# Fitting a nanobody to a Streptomyces OsmC family protein

The target is an OsmC family protein from Streptomyces, possibly a single domain of it.

Target sequence: MELFIASVASCTAHYAGRYLDRHGLSRDGLTVRADFRMADDRPARVASLSMTVHAPSLPAERLTALRAVVSHCTVSNTLADAPDMRVHVRREPDSAETPQAVEHGRVDAG

The site is a helical surface, and the binder is a 114-residue nanobody.

Starting binder sequence: QVQLVESGGGLVQVGGSLRLSCVVSGSVSIMLELGWYRQAPGKRREMVADIVFNGHSNYAGSVKGRFTISRDNAKKTSYLQMNNVKPEDTGVYYCRLDGDGDYWGQGTQVTVSS

Modelled complex:
């Protein structure tokens, strides 16, 4: 659960920071806080997630634009329309000792 | 590859109107913000207007009330309606996209004559 929340917060921060950079604004003091609540019923899942972005350098007239940008990030779009997820389990890769990360272009947990 | 193609530039008389268009071609996964910038001879490139995907727009103070930015998400196009133009509006106008990267068009010349 904590990794999922951290990933959403990191994506939010990335988009906020990129917006600031593109408009010549300082990233100083940029922070993102995540607050979440678990569902009361089954299956266990996050029921609500609230991201608070503090951007001290942002002019007041750009508040609505920044909110839109960080809310429309790839993570938010993915959560709104869940991907087709598959899990493959294998006993023996050629190096069948321990789970391993591959060394390029993809993300492995291990 | 992503390309931004501006059109609609040209000569316009003081007090007149001109509409610029910017068409985004190629595959982009996300189009967050489209913008218009301008550069007059001997000056720095400056923001004119920008618009995020949901329609919220921001303007430079010098063009507020005279220029209107809009976008058509289905056509992947940004528009800049320039009304009541002034000599200081003369310059090269550039389209900018904040998408999966930062993209610029090649520019279109706008010249305001008296």

One part of the target site comprises Y15, R18, Y19, R22 and H23; the other comprises E61, R62, T64, A65, A68, V69, H72 and N77. Numbering runs sequentially along each chain and follows no antibody scheme. All structures and binding outcomes here are computed, not measured. Each round modifies the current lead, the best design up to that point.

## Round 1: L32V/F53I

Introduced into the binder, L32V/F53I leaves predicted affinity about where it was. In CDR1, the shorter valine keeps target Y15 but trades H72 for V69. In CDR2, isoleucine holds target H72 and gives up A68, while binder V52 and N54 pick up target V69 and A68, respectively. The packing seems simply redistributed, and the starting design remains the lead.

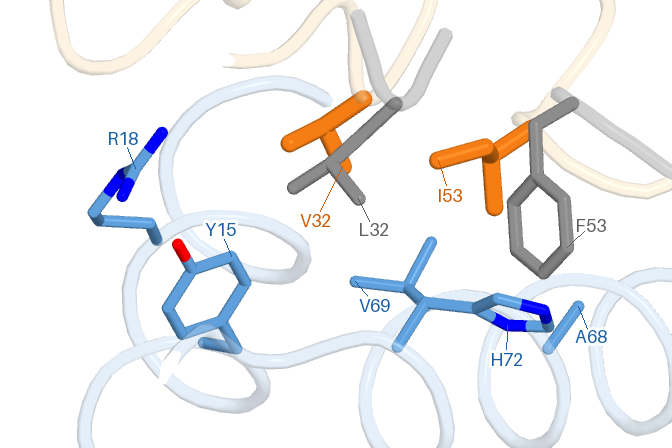
L32V/F53I, with old side chains in gray, new ones in orange, and target Y15, R18, A68, V69 and H72 in blue. Here and below, any dashes link polar atoms that lie close in one sampled model; a bond that most other predictions lack is treated as absent in the text.

## Round 2: D50E

The modelled interaction of the D50E variant loses strength against the current lead. Binder D50, in CDR2, forms a salt bridge with target R62. Glutamate keeps the charge but adds a methylene, so reach may matter, although the variant cannot be placed reliably enough to check. D50 stays.

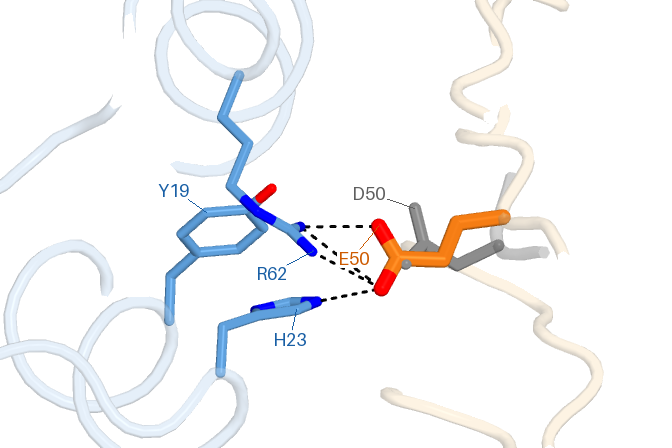
D50E beside target Y19, H23 and R62.

## Round 3: G99L

The predicted effect of G99L on binding is a large reduction. Binder G99, in CDR3, hydrogen bonds through its backbone to target R18, and the leucine variant has no dependable docking geometry. A bulky side chain may disturb this part of the loop. The change is dropped.

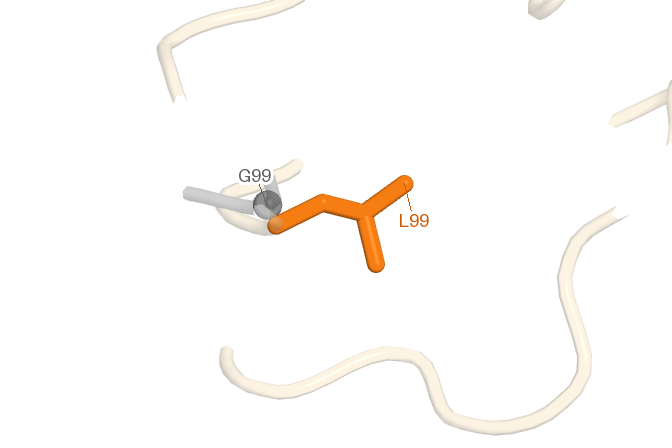
G99L, with no target residue near enough to be drawn.

## Round 4: F53Y/G99R/D100G

The short version for F53Y/G99R/D100G: much worse predicted binding. In the current lead, F53 lies against target A68 and H72, G99 bonds to target R18, and D100 grazes that same arginine. The variant's placement is uncertain. Adding a positive charge and removing a negative one near an arginine could be unfavorable, but the three changes cannot be separated, and none is kept.

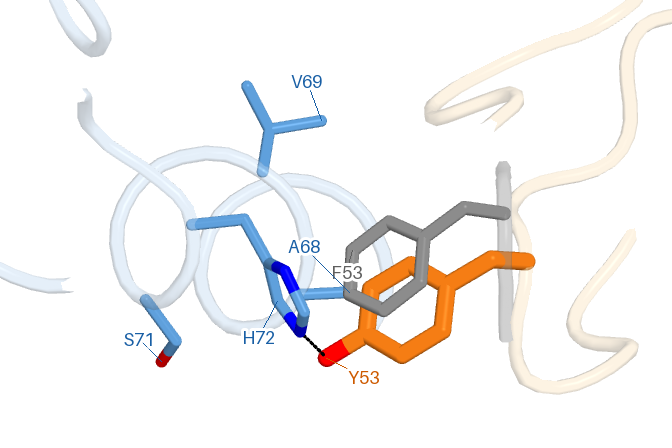
F53Y beside target A68, V69, S71 and H72.

## Round 5: N58V

After N58V, computed affinity for the target is higher. The CDR2 asparagine rests against target R62, whereas valine contacts both E61 and R62. Charged side chains have hydrocarbon stems, and a compact nonpolar group plausibly suits those better than an amide does. N58V is carried forward.

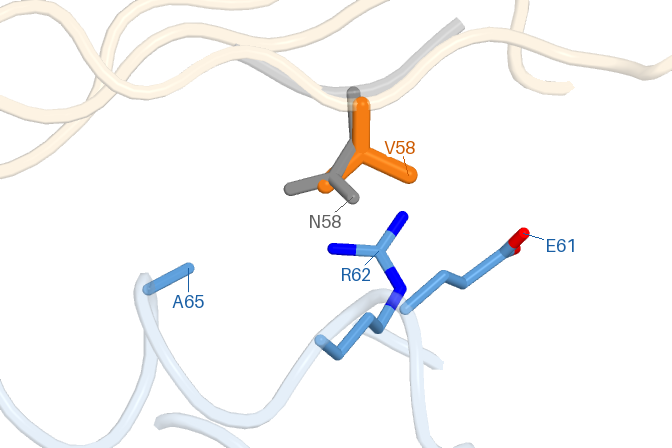
N58V next to target E61, R62 and A65.

## Round 6: D50N/G99Y

Introduced into the current lead, D50N/G99Y severely compromises predicted affinity. Neutral N50 reduces the salt bridge with target R62 to a hydrogen bond, and Y99 only brushes target R18, without glycine's backbone bond. Binder I30 and L32 also lose target H72. Either change could be responsible, and both are discarded.

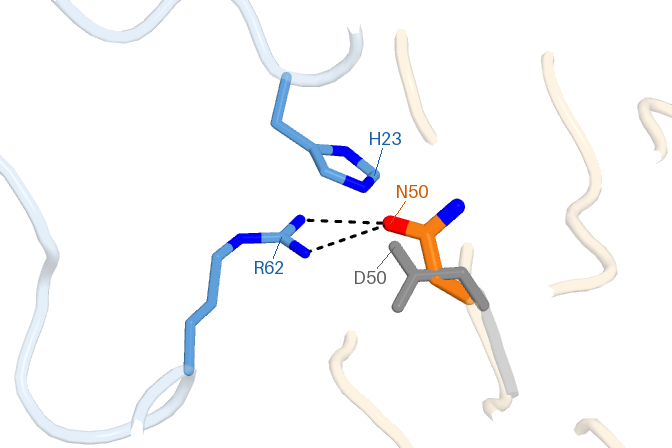
D50N with target H23 and R62.

## Round 7: L97D

The L97D variant roughly keeps the modelled binding strength of the current lead. Leucine or aspartate, this CDR3 residue makes only glancing contact with target R22, which may explain the tolerance. A salt bridge appears between binder E33 and target R62 without evident benefit, and the lead retains L97.

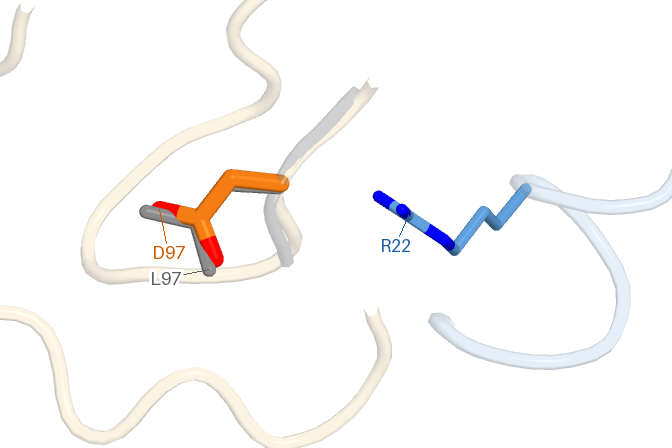
L97D near target R22.

## Round 8: V58I/D98Y/D102N

Judged against the current lead, the computed effect of V58I/D98Y/D102N on binding is a reduction. Binder I58 keeps target R62 but loses E61. In CDR3, Y98 gives up aspartate's salt bridges to target R18 and R22, instead lying against R18, Y19, R22 and V69 and bonding to the Y15 backbone. Binder N102 turns another salt bridge with target R22 into a hydrogen bond. The new contacts, including some elsewhere, apparently fail to repay these losses, and the set is rejected.

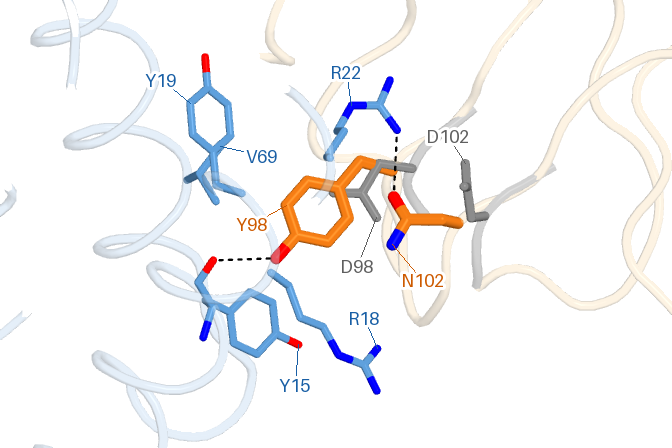
D98Y/D102N among target Y15, R18, Y19, R22 and V69.

## Round 9: V58A/G99R

In short, V58A/G99R is expected to bind far worse. Alanine trims the binder side chain that meets target E61 and R62, while arginine replaces the glycine bonded to target R18. Lost packing and charge repulsion are both plausible, but there is no trustworthy complex to inspect. The lead is unchanged.

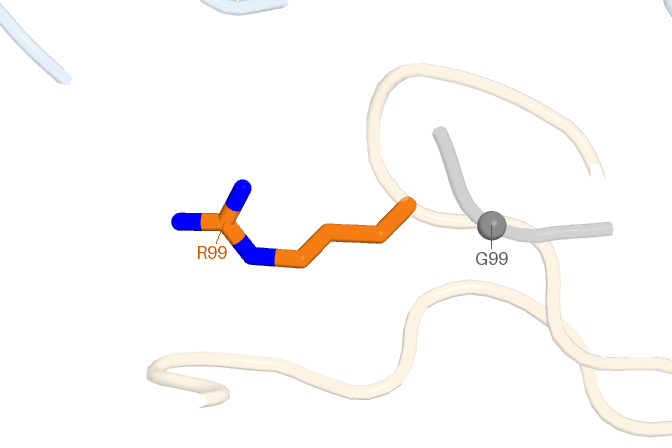
G99R, with no target residue within drawing distance.

## Round 10: H56F/D98Y

After H56F/D98Y, predicted affinity is higher. In CDR2, F56 covers target T64 and A65 as histidine did, with a less polar ring that may better suit their methyl groups. Binder Y98 lies against target R18 and R22, with a hydrogen bond to R18 in place of the salt bridges.

Elsewhere, binder L32 gains target V69, binder D50 gains target H23, and binder I30 loses target H72. Binder R96 also stops crowding the like-charged target R22. Neither change can take sole credit, and both enter the lead.

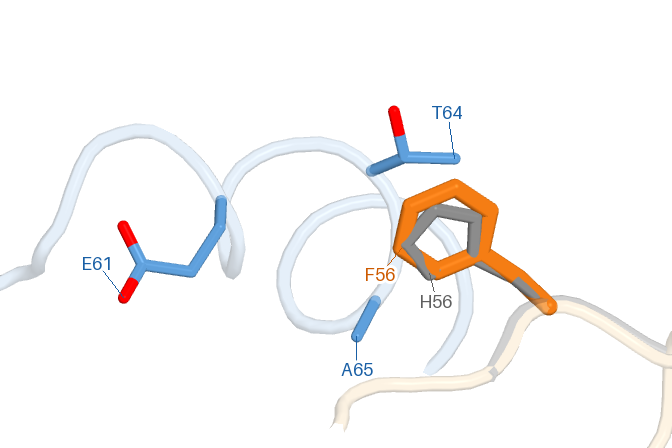
H56F beside target E61, T64 and A65.

## Round 11: D102L

Introduced alone, D102L gives a sharply lower modelled affinity. In the current lead, D102 no longer has a consistent target contact. Leucine reaches target R22, but binder L32, D50 and Y98 lose, respectively, their packing with target V69, packing with H23 and hydrogen bond to R18. The local gain seems to unsettle the wider interface, so this variant is set aside.

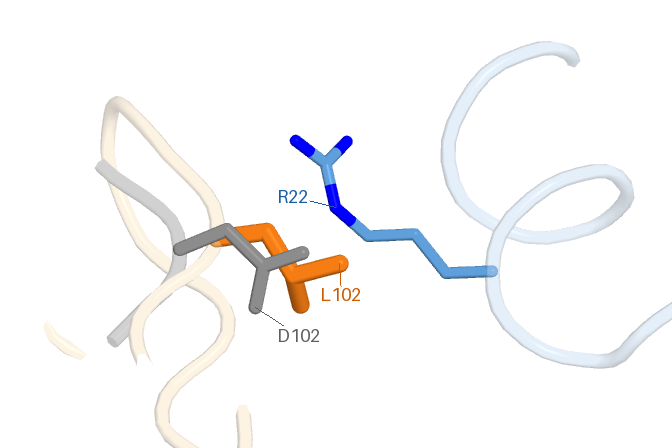
D102L next to target R22.

## Round 12: D50E/N54L/Y98W

The predicted interaction of the D50E/N54L/Y98W variant is much weaker than the current lead's. The changes lengthen the acid paired with target R62, replace a CDR2 asparagine that skims target A68, and enlarge the ring against target R18 and R22. No convincing bound arrangement emerges. D50E is a suspect from round 2, but the others may contribute, and all are dropped.

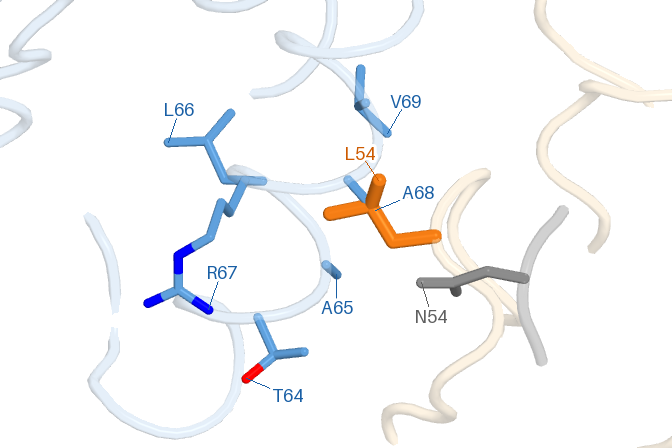
N54L overlaid on the earlier design's pose, with target T64 through V69.

## Round 13: L32T/D50S/V58T

The expected effect of L32T/D50S/V58T on binding is a steep reduction. Binder L32 contacts target Y15, V69 and H72, while binder D50 and V58 both engage target R62. Small hydroxyl-bearing residues would sacrifice both nonpolar surface and a charge pair, though that remains an inference without a reliable structure. The current lead stands.

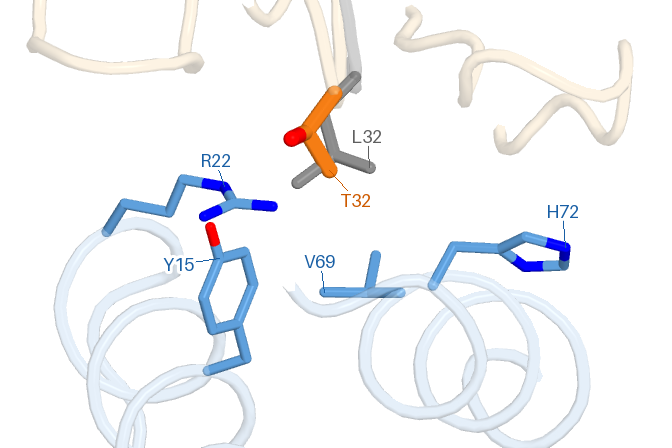
L32T among target Y15, R22, V69 and H72.

## Round 14: F53I/G99D/D102L

The short version for F53I/G99D/D102L: better predicted binding. Binder I53 keeps target H72 and releases A68, while binder V52 and N54 gain target V69 and A68, as in round 1. Binder L102 adds contact with target R22, though binder L32 loses target H72 and binder D50 loses target H23.

Neither glycine nor aspartate at binder position 99 holds a persistent contact here, although a negative charge might complement the site's arginines. The contacts do not explain why D102L fares so differently in this company. All three changes are carried forward.

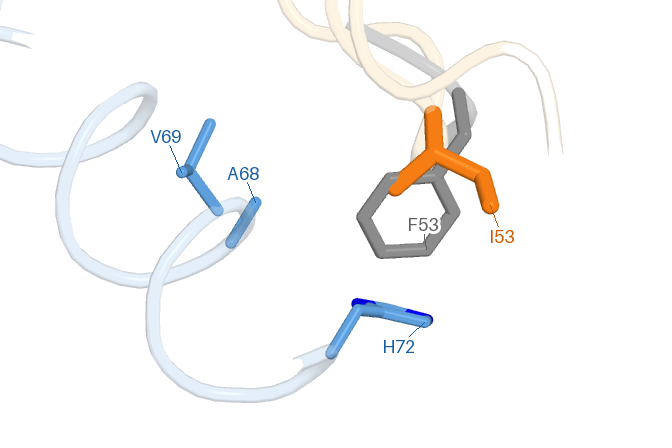
F53I beside target A68, V69 and H72.

## Round 15: N54M

After N54M, computed affinity is far lower. Binder N54 now sits against target A68, and the methionine variant cannot be positioned with confidence. The longer side chain may not fit beside the helix, or the amide may help shape CDR2. N54 stays.

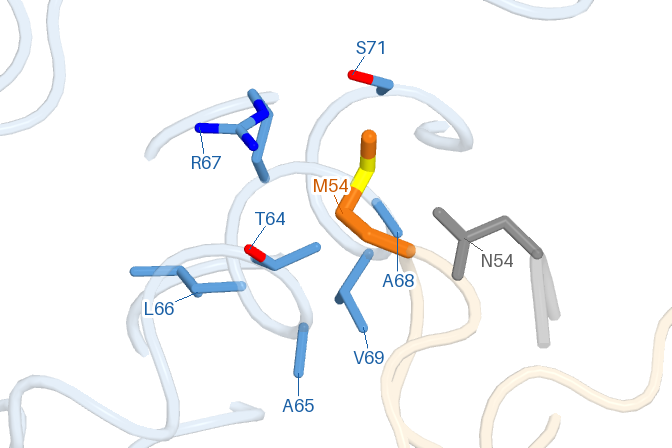
N54M overlaid on the earlier design's pose, with target T64 through V69 and S71.

## Round 16: I53Y/D100W

Introduced into the binder, I53Y/D100W roughly conserves predicted affinity. Where isoleucine meets only target H72, tyrosine also covers A68 and bonds to its backbone. Binder position 100 stays peripheral, grazing target Y15 and T74 instead of R18. Binder L32 regains target H72, but binder V52, N54 and L102 each lose packing. Gains and losses appear to cancel, and the lead is retained.

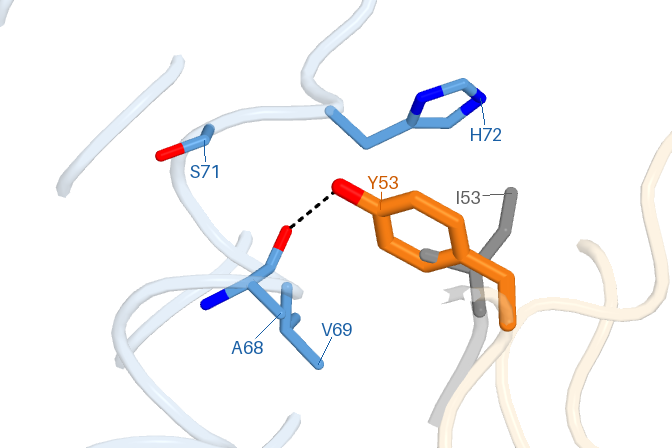
I53Y with target A68, V69, S71 and H72.

## Round 17: D50Y/L102I

The modelled interaction of the D50Y/L102I variant loses a great deal of strength against the current lead. Tyrosine removes the charge paired with target R62, and isoleucine reshapes the side chain lying on target R22. With no well-defined complex, the lost salt bridge is only a likely contributor. Neither change is kept.

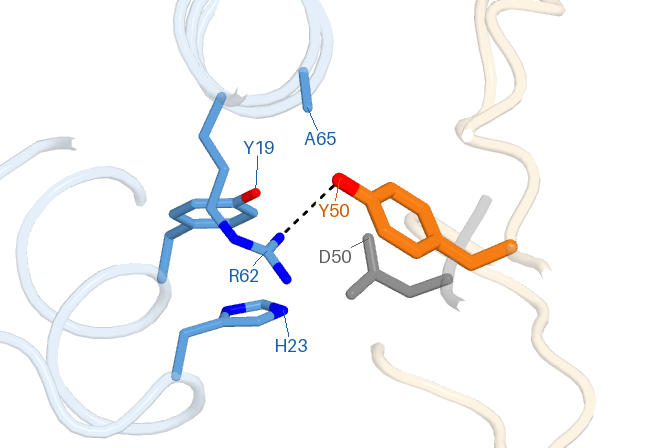
D50Y among target Y19, H23, R62 and A65.

## The final design and what the target wants

The best design comes from round 14 and carries F53I/H56F/N58V/D98Y/G99D/D102L. It is predicted to bind far better than the starting nanobody, with moderate confidence in the modelled interface.

Final binder sequence: QVQLVESGGGLVQVGGSLRLSCVVSGSVSIMLELGWYRQAPGKRREMVADIVINGFSVYAGSVKGRFTISRDNAKKTSYLQMNNVKPEDTGVYYCRLYDDGLYWGQGTQVTVSS

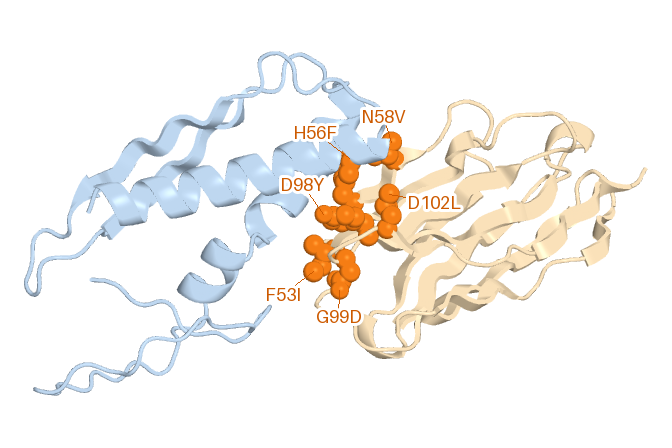
The final complex, with the target in pale blue, the binder in pale orange, and side chains that differ from the start as orange spheres.

The predictions favor a largely nonpolar CDR2 surface around a short acid. Binder D50 pairs with target R62, and every variant replacing it fares worse, although only D50E is tested alone. Valine at binder position 58, also against R62, is the one individually demonstrated predicted gain. Binder F56 covers target T64 and A65, binder V52 meets A65 and V69, and binder N54 fits against A68. Binder position 53 accepts isoleucine or an aromatic ring beside target H72.

In CDR1, nonpolar I30 and L32 cover target H72, Y15 and V69, while binder E33 makes polar contacts with target R22 and H23. CDR3 gathers around target R22, with R96 bonding to its backbone and Y98 and L102 packing against it. The predictions favor Y98 together with F56, and L102 together with I53 and D99; both also appear in variants that fare worse.

On the binder, the predictions argue against replacing D50, putting methionine at 54, placing a bulky or positive residue at 99, or making 32, 50 and 58 small and polar all at once.